The target is a bacterial DUF1569 domain-containing protein.

Target sequence: MPVHNVFDAEERDALIARIDTLQAETRPRWGKMNAGQMLAHNSLIFEGALNDTYPTMNPVLRWVVSRLIRGAVIGDRPYIKNSRTVPAWVVADPRDFEKEKDRLLGNIARVHELGPSHFEGKHNPTFGRLTAAEWNRVFIKHLDYHLDQFGV

Starting nanobody, numbered sequentially along its chain: QVQLVESGGGLVQAGGSLRLSCAASGFIENILAMRWYRQAPGKEREWVAAIFWRSGYPYYADSVKGRFTISRDNAKNTVYLQMNSLKPEDTAVYYCNVFELRPGPPYDVYWGQGTQVTVSA

Backbone model:
Amino acid sequence: MPVHNVFDAEERDALIARIDTLQAETRPRWGKMNAGQMLAHNSLIFEGALNDTYPTMNPVLRWVVSRLIRGAVIGDRPYIKNSRTVPAWVVADPRDFEKEKDRLLGNIARVHELGPSHFEGKHNPTFGRLTAAEWNRVFIKHLDYHLDQFGV
Amino acid sequence: QVQLVESGGGLVQAGGSLRLSCAASGFIENILAMRWYRQAPGKEREWVAAIFWRSGYPYYADSVKGRFTISRDNAKNTVYLQMNSLKPEDTAVYYCNVFELRPGPPYDVYWGQGTQVTVSA
């Protein structure tokens, strides 16, 4: 499936509409997160880029992990369903569904508002400097995976 | 401060129709969408319908598709919900909200006080 473009207004709006159709009680097709936790999990990815807030990791381990996952996250390889989430990105505590929904919608809207010029060449601590298209893949491949997980 | 006032609720027989409106007043710079929610007694608040403010593109929860129509009047900062073929299951307090984009945090959400819709069998 083609990767949606968060920098395109119609595709941004389509993503927002998909997320709005989630209900608090929507069950995942796989995995352990509930809908609110999944929304929070995705916000961490967006906010990492927006606020330059990334989890601390041993630089050598980060480099090794980056070489293993680069193709899946920003390349053409499919996202791996059995991948373990790094502990700093795990969301297991109870979450307020409507607050987390609005948080993620706001993060998507903010990325769109900043536009591709803000992201072109911006440093990612895991992958180095990325193009705007690669940043879009960081945001959207993972988001699409989890939206499919919840059937939206 | 932003205030939202819902109106148009009431008692109606199953199969009937109601039209809700929600007028936003106060200073609002950048509306992304206006949305309708509802909350039945003892249940969580659930999303019903929304409309993107600039484009006018509407979208709906599956439970109301084909029966409800959302529309807006940009000049009046007002959103409407035309509810047709009403069922007892539609009985709830209906709330509108405004999703506004702001520089930081990235958004604000404002809620109305709600309007009661009661559908009798």

All structures and binding outcomes here are computed predictions, with no experimental measurements behind them.

## Mutant 1

The binder's A50 in CDR2 grazes target D20, while Y107 in CDR3 packs on target D102, R103 and G106 and hydrogen-bonds to the R103 backbone. Is A50->G with Y107->R worth synthesizing for tighter binding?

No, it is predicted to bind worse than the incumbent, the best design so far. It finds no reliable pose. Arginine may be unwelcome beside target R103, though the glycine could also contribute.

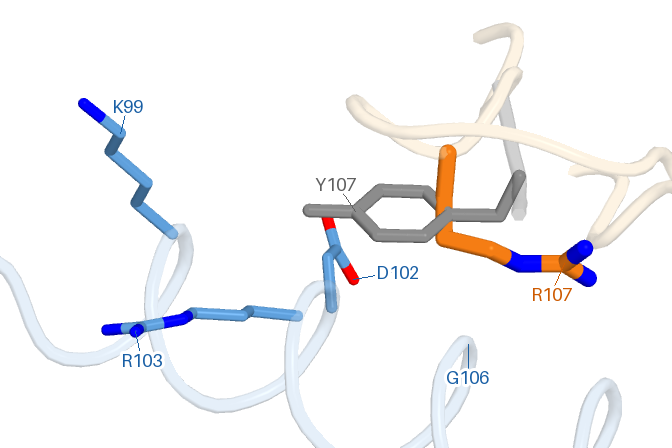
Y107->R near target D102, R103 and G106, with the old side chain gray, the new one orange and target residues blue. Only one of the repeated predictions is pictured each time, with dashes for its possible hydrogen bonds; the text follows the consensus of the predictions, so the two can differ.

## Mutant 2

The binder's F52 in CDR2 rests on target D13, I16 and A17. In CDR3, P106 has no steady contact and V109 touches target D102. Do F52->Y, P106->R and V109->P make a poorer binder?

Yes, a far poorer one by prediction, with no dependable placement. The added hydroxyl may suit a partly nonpolar patch badly, or the new proline may distort the strand.

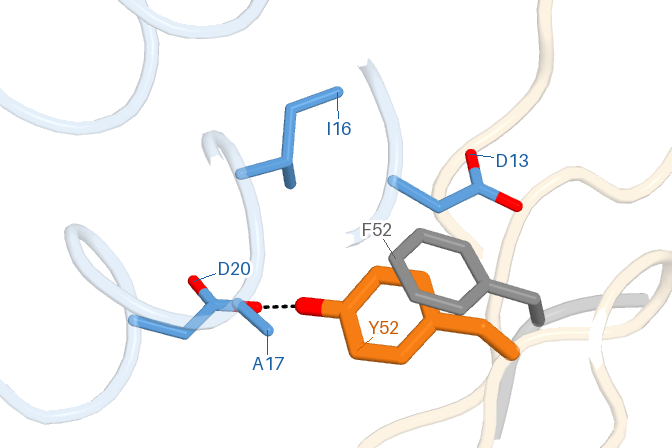
F52->Y beside target D13, I16 and A17.

## Mutant 3

The binder's L32 in CDR1 brushes target R12 and I16, P106 lies free, and Y107 covers target D102, R103 and G106. Would L32->F, P106->N and Y107->L be preferred over the incumbent?

No, the incumbent is expected to bind better. F32 packs on target R12 and I16, and N106 stays free, but L107 keeps only target G106. Leucine probably cannot cover what the flat ring did.

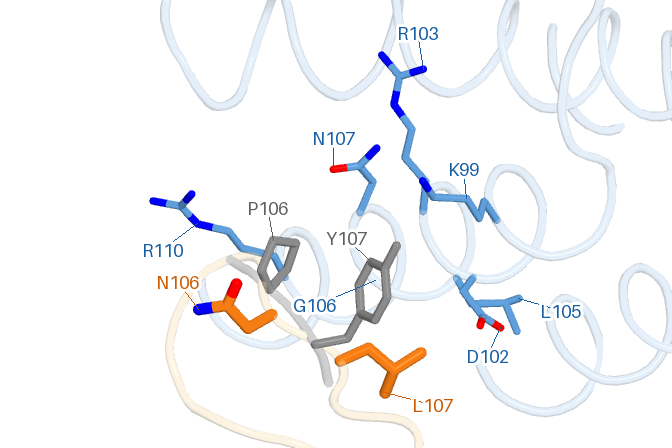
Y107->L and P106->N near target D102, R103 and G106.

## Mutant 4

In the binder's CDR3, F99 packs on target D102, L105 and G106, P103 makes no lasting contact, and V109 meets target D102. Is a mutant with F99->H, P103->T and V109->R worth making?

No, its predicted binding is much worse, and its pose is uncertain. A polar histidine plausibly makes a poor partner for target L105, although no edit is tested alone.

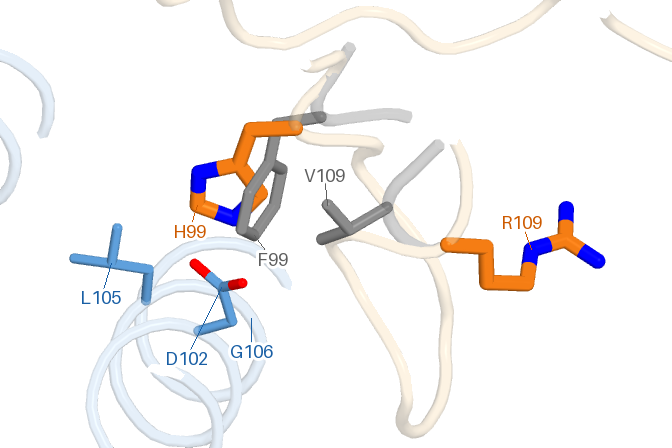
F99->H and V109->R, overlaid on the earlier pose, near target D102, L105 and G106.

## Mutant 5

The binder's L32 and F52 lie by target I16, and Y107 lies against target R103. Is binding poorer with L32->V, F52->Y and Y107->R?

Yes, far poorer in the model, which cannot place the mutant reliably. Both F52->Y and Y107->R appear in earlier losing mutants, so either may be responsible.

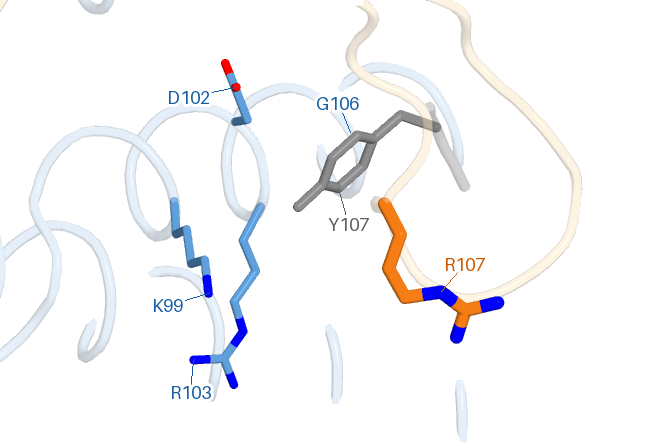
Y107->R, overlaid on the earlier pose, near target D102, R103 and G106.

## Mutant 6

The binder's Y59 in CDR2 packs on target A17 and D20 and hydrogen-bonds to D20. L32 skims target I16, and Y107 covers target R103. Would L32->R, Y59->K and Y107->N engage the target better?

No, the incumbent is predicted to bind far better. No convincing complex emerges. Lysine could in principle pair with target D20, but giving up both aromatic faces probably costs too much packing.

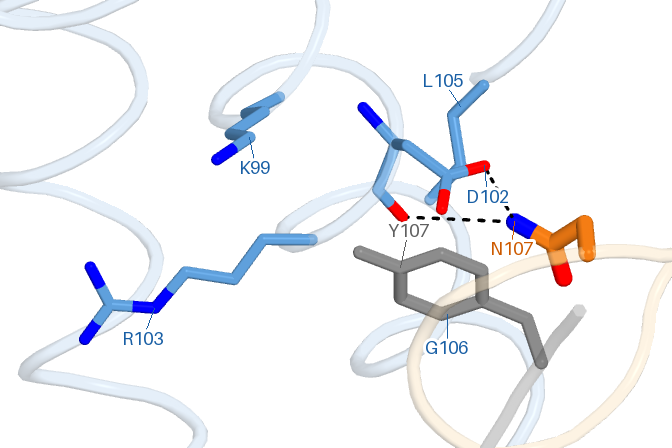
Y107->N near target D102, R103 and G106.

## Mutant 7

The binder's Y59 contacts target A17 and D20, while F99 sits on target D102, L105 and G106. Does Y59->L with F99->T merit synthesis?

No, it is expected to bind much worse and has no settled pose. Leucine cannot supply tyrosine's hydrogen bond, and threonine is much smaller than phenylalanine. Either loss could explain the result.

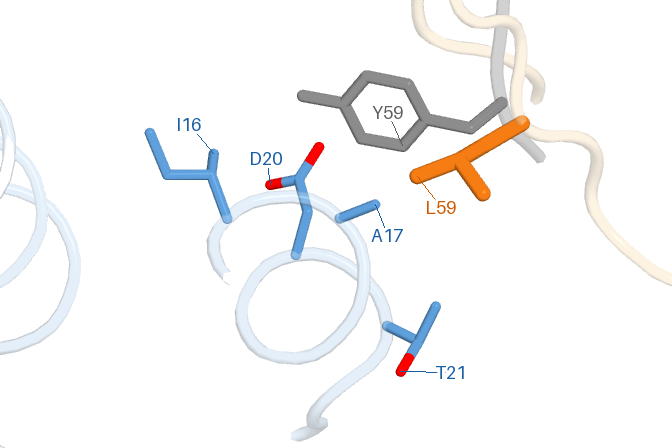
Y59->L beside target A17, D20 and T21.

## Mutant 8

The binder's G104 in CDR3 has no steady contact, and Y107 both packs on target R103 and bonds to its backbone. Do G104->F and Y107->F give a poorer binder?

No, a better one is predicted, and it becomes the incumbent. F107 retains the packing on target D102, R103 and G106 without the hydrogen bond, suggesting that the ring matters more than the hydroxyl. F104 makes no lasting contact, so the contacts leave the gain unexplained.

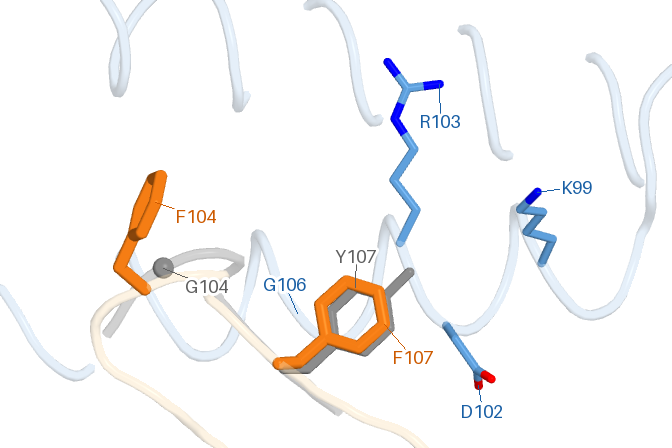
Y107->F and G104->F, with target D102, R103 and G106.

## Mutant 9

The binder's N30 in CDR1 lies free, A50 grazes target D20, and P106 now grazes target R110. Would N30->V, A50->F and P106->R be preferred?

No, the model strongly favors the incumbent and gives the mutant no reliable pose. A ring at 50 may crowd target D20, and arginine at 106 may repel target R110.

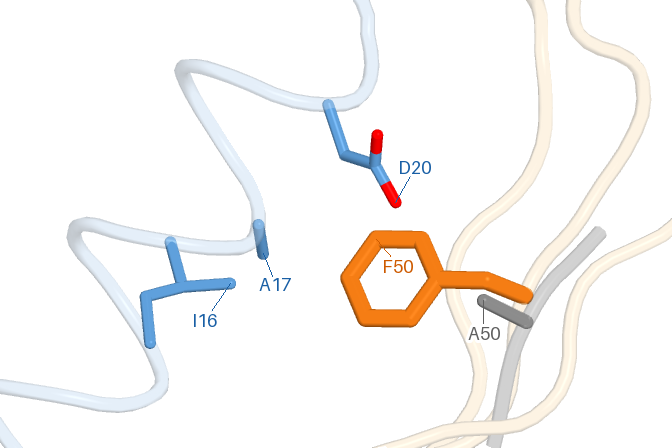
A50->F near target I16, A17 and D20.

## Mutant 10

The binder's R35 in CDR1 forms salt bridges with target D20 and D102, and F107 packs on target D102, R103 and G106. Is R35->N with F107->K worth synthesizing?

No, predicted binding is far worse, with no credible placement. Short, neutral asparagine cannot form those salt bridges, a likely cost, but the ring at 107 is lost too.

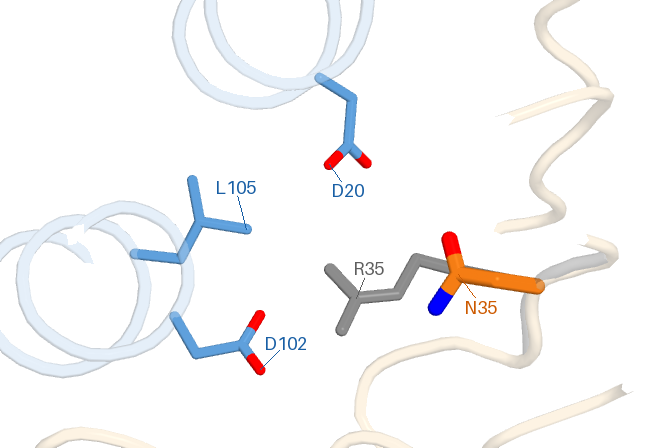
R35->N, overlaid on the earlier pose, near target D20, D102 and L105.

## Mutant 11

The binder's F52 packs on target D13 and I16, and L101 in CDR3 touches target A109. Is the mutant with F52->R and L101->M a poorer binder?

Yes, it is computed to be much poorer, and its pose is unresolved. Although target D13 offers an opposite charge, arginine may fit badly against I16. Methionine's share is unknown.

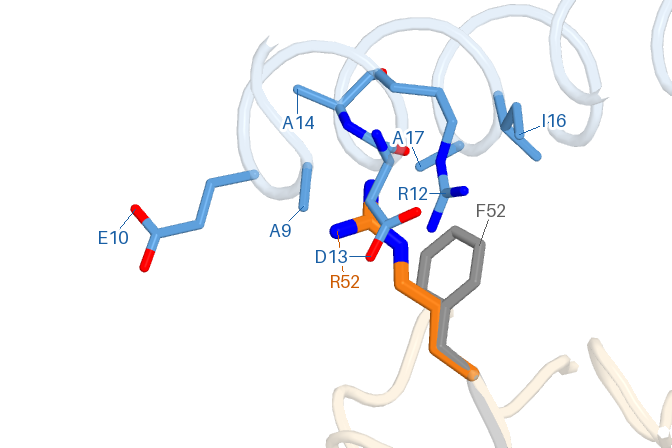
F52->R, overlaid on the earlier pose, near target R12, D13, I16 and A17.

## Mutant 12

The binder's A33 in CDR1 and P105 in CDR3 make no steady contact, while L101 reaches only target A109. Would A33->L, L101->F and P105->E be preferred over the incumbent?

Yes, the mutant is predicted to bind better, and these edits carry forward. F101 spreads across target A109, R110 and E113, L33 brushes target I16 and D20, and E105 stays free. The binder's R35, P103 and F104 gain packing on target D20, E113 and L114, respectively. The larger ring plausibly extends the interface along the helix, though the credit cannot be divided.

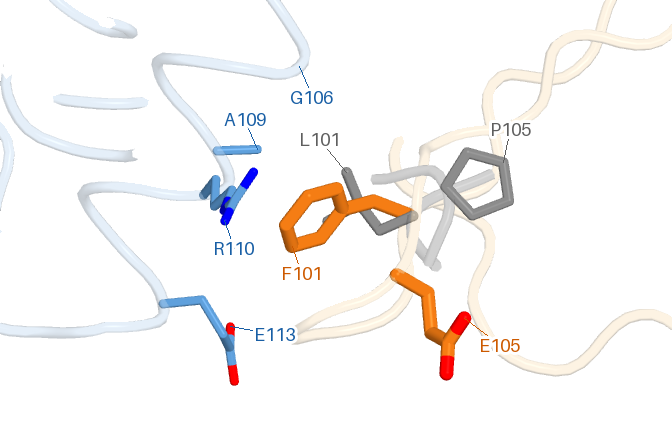
L101->F and P105->E near target A109, R110 and E113.

## Mutant 13

In the binder's CDR2, F52 lies on target D13, I16 and A17, and R54 has no lasting contact. Is F52->L with R54->E worth making?

Yes, likely so: predicted binding improves, making this the incumbent. L52 keeps target D13 and I16, while E54 remains free. The binder's L32 now packs on target I16, W47 reaches target Q23, and the F104 backbone bonds to target E113, although P103 and F104 lose their recent packing. A smaller nonpolar residue may let the binder settle differently, or the charge reversal may help.

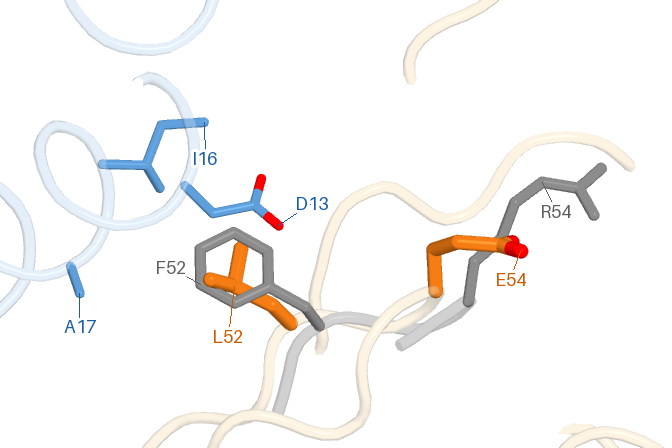
F52->L and R54->E near target D13, I16 and A17.

## Mutant 14

The binder's P103 lightly touches target E113, and E105 skims target R110. Do P103->L and E105->L make a poorer binder?

No, the two designs are predicted to be about equivalent, so the incumbent stays. Both leucines form backbone hydrogen bonds to target R110, and L103 packs on target R110, E113 and L114. Despite further small gains, the binder's W47 loses its hold on target Q23, so the changes may cancel.

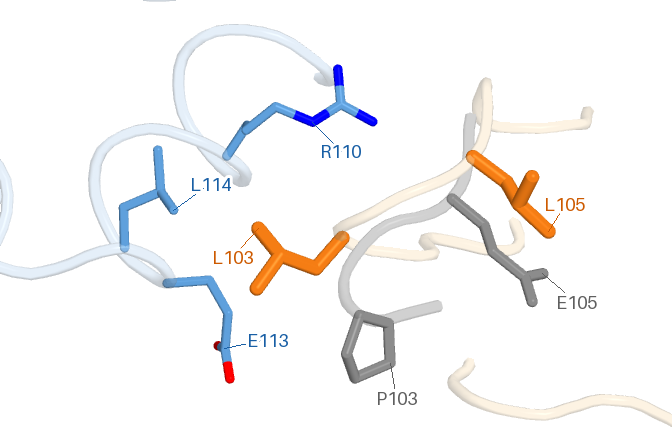
P103->L and E105->L beside target R110, E113 and L114.

## Mutant 15

The binder's L52 packs on target D13 and I16, F101 on target A109, R110 and E113, and F107 on target D102, R103 and G106. Would L52->H, F101->L and F107->Y be preferred?

No, the incumbent is expected to bind far better. H52 hydrogen-bonds to target D13 but leaves I16, and L101 keeps only target A109. Y107 regains its bond to the target R103 backbone, while Y59 loses its bond to target D20. The new polar contacts apparently cannot repay these losses.

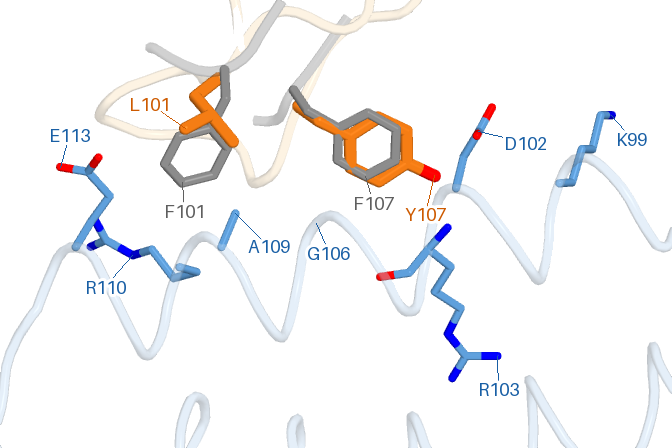
F107->Y and F101->L near target R103, G106, A109, R110 and E113.

## Mutant 16

The binder's L52 rests on target D13 and I16, and F99 on target D102 and L105. Is L52->F with F99->M worth synthesizing?

No, it is predicted to bind much worse. Both new residues keep the same partners, but the binder's L32 leaves target I16, and R35 loses packing on target D20 and nears the like-charged target K101. Since F52 served in earlier incumbents, flexible methionine at 99 is the likelier cause, though it is not isolated.

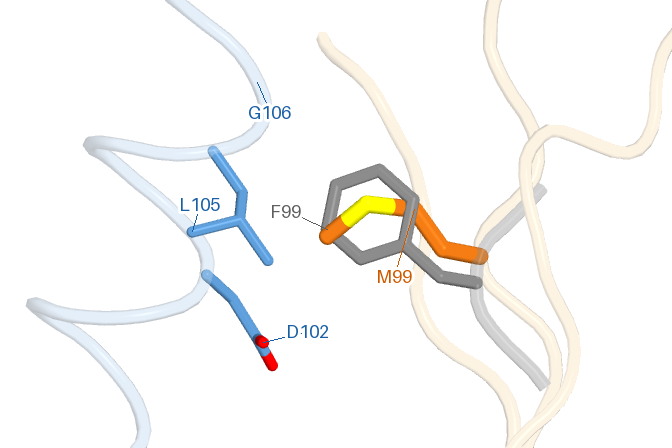
F99->M beside target D102, L105 and G106.

## What this target wants

The best design is mutant 13, with a confidently modelled interface and far better predicted binding than the start. It carries A33->L, F52->L, R54->E, L101->F, G104->F, P105->E and Y107->F.

Final sequence: QVQLVESGGGLVQAGGSLRLSCAASGFIENILLMRWYRQAPGKEREWVAAILWESGYPYYADSVKGRFTISRDNAKNTVYLQMNSLKPEDTAVYYCNVFEFRPFEPFDVYWGQGTQVTVSA

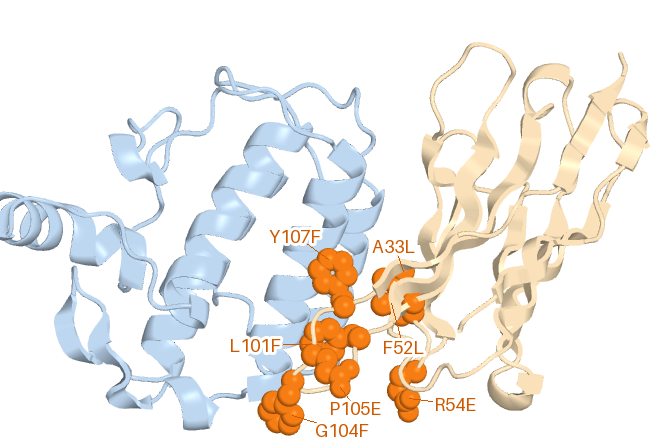
The final complex, with the target pale blue, the binder pale orange and side chains that differ from the start as orange spheres.

The predictions favor a binder that spans the target's helices with arginine at 35, pairing with target D20 and D102. Around it they favor phenylalanines: at 99 against target D102 and L105, at 101 across target A109, R110 and E113, and at 107 over target D102, R103 and G106.

On the other helix, they favor nonpolar leucine at 52 against target I16 and tyrosine at 59 bonding to target D20. The binder's framework residues Y37, on target E98, and W47, on target T21 and Q23, also contribute contacts but are never varied.

Because edits always come in groups, the warnings are inferences. The predictions disfavor polar or charged residues at 52, non-aromatic ones at 107, replacing R35, Y59 or F99, and putting arginine or proline in place of V109. Added contacts at 103 and 105 bring no predicted net gain.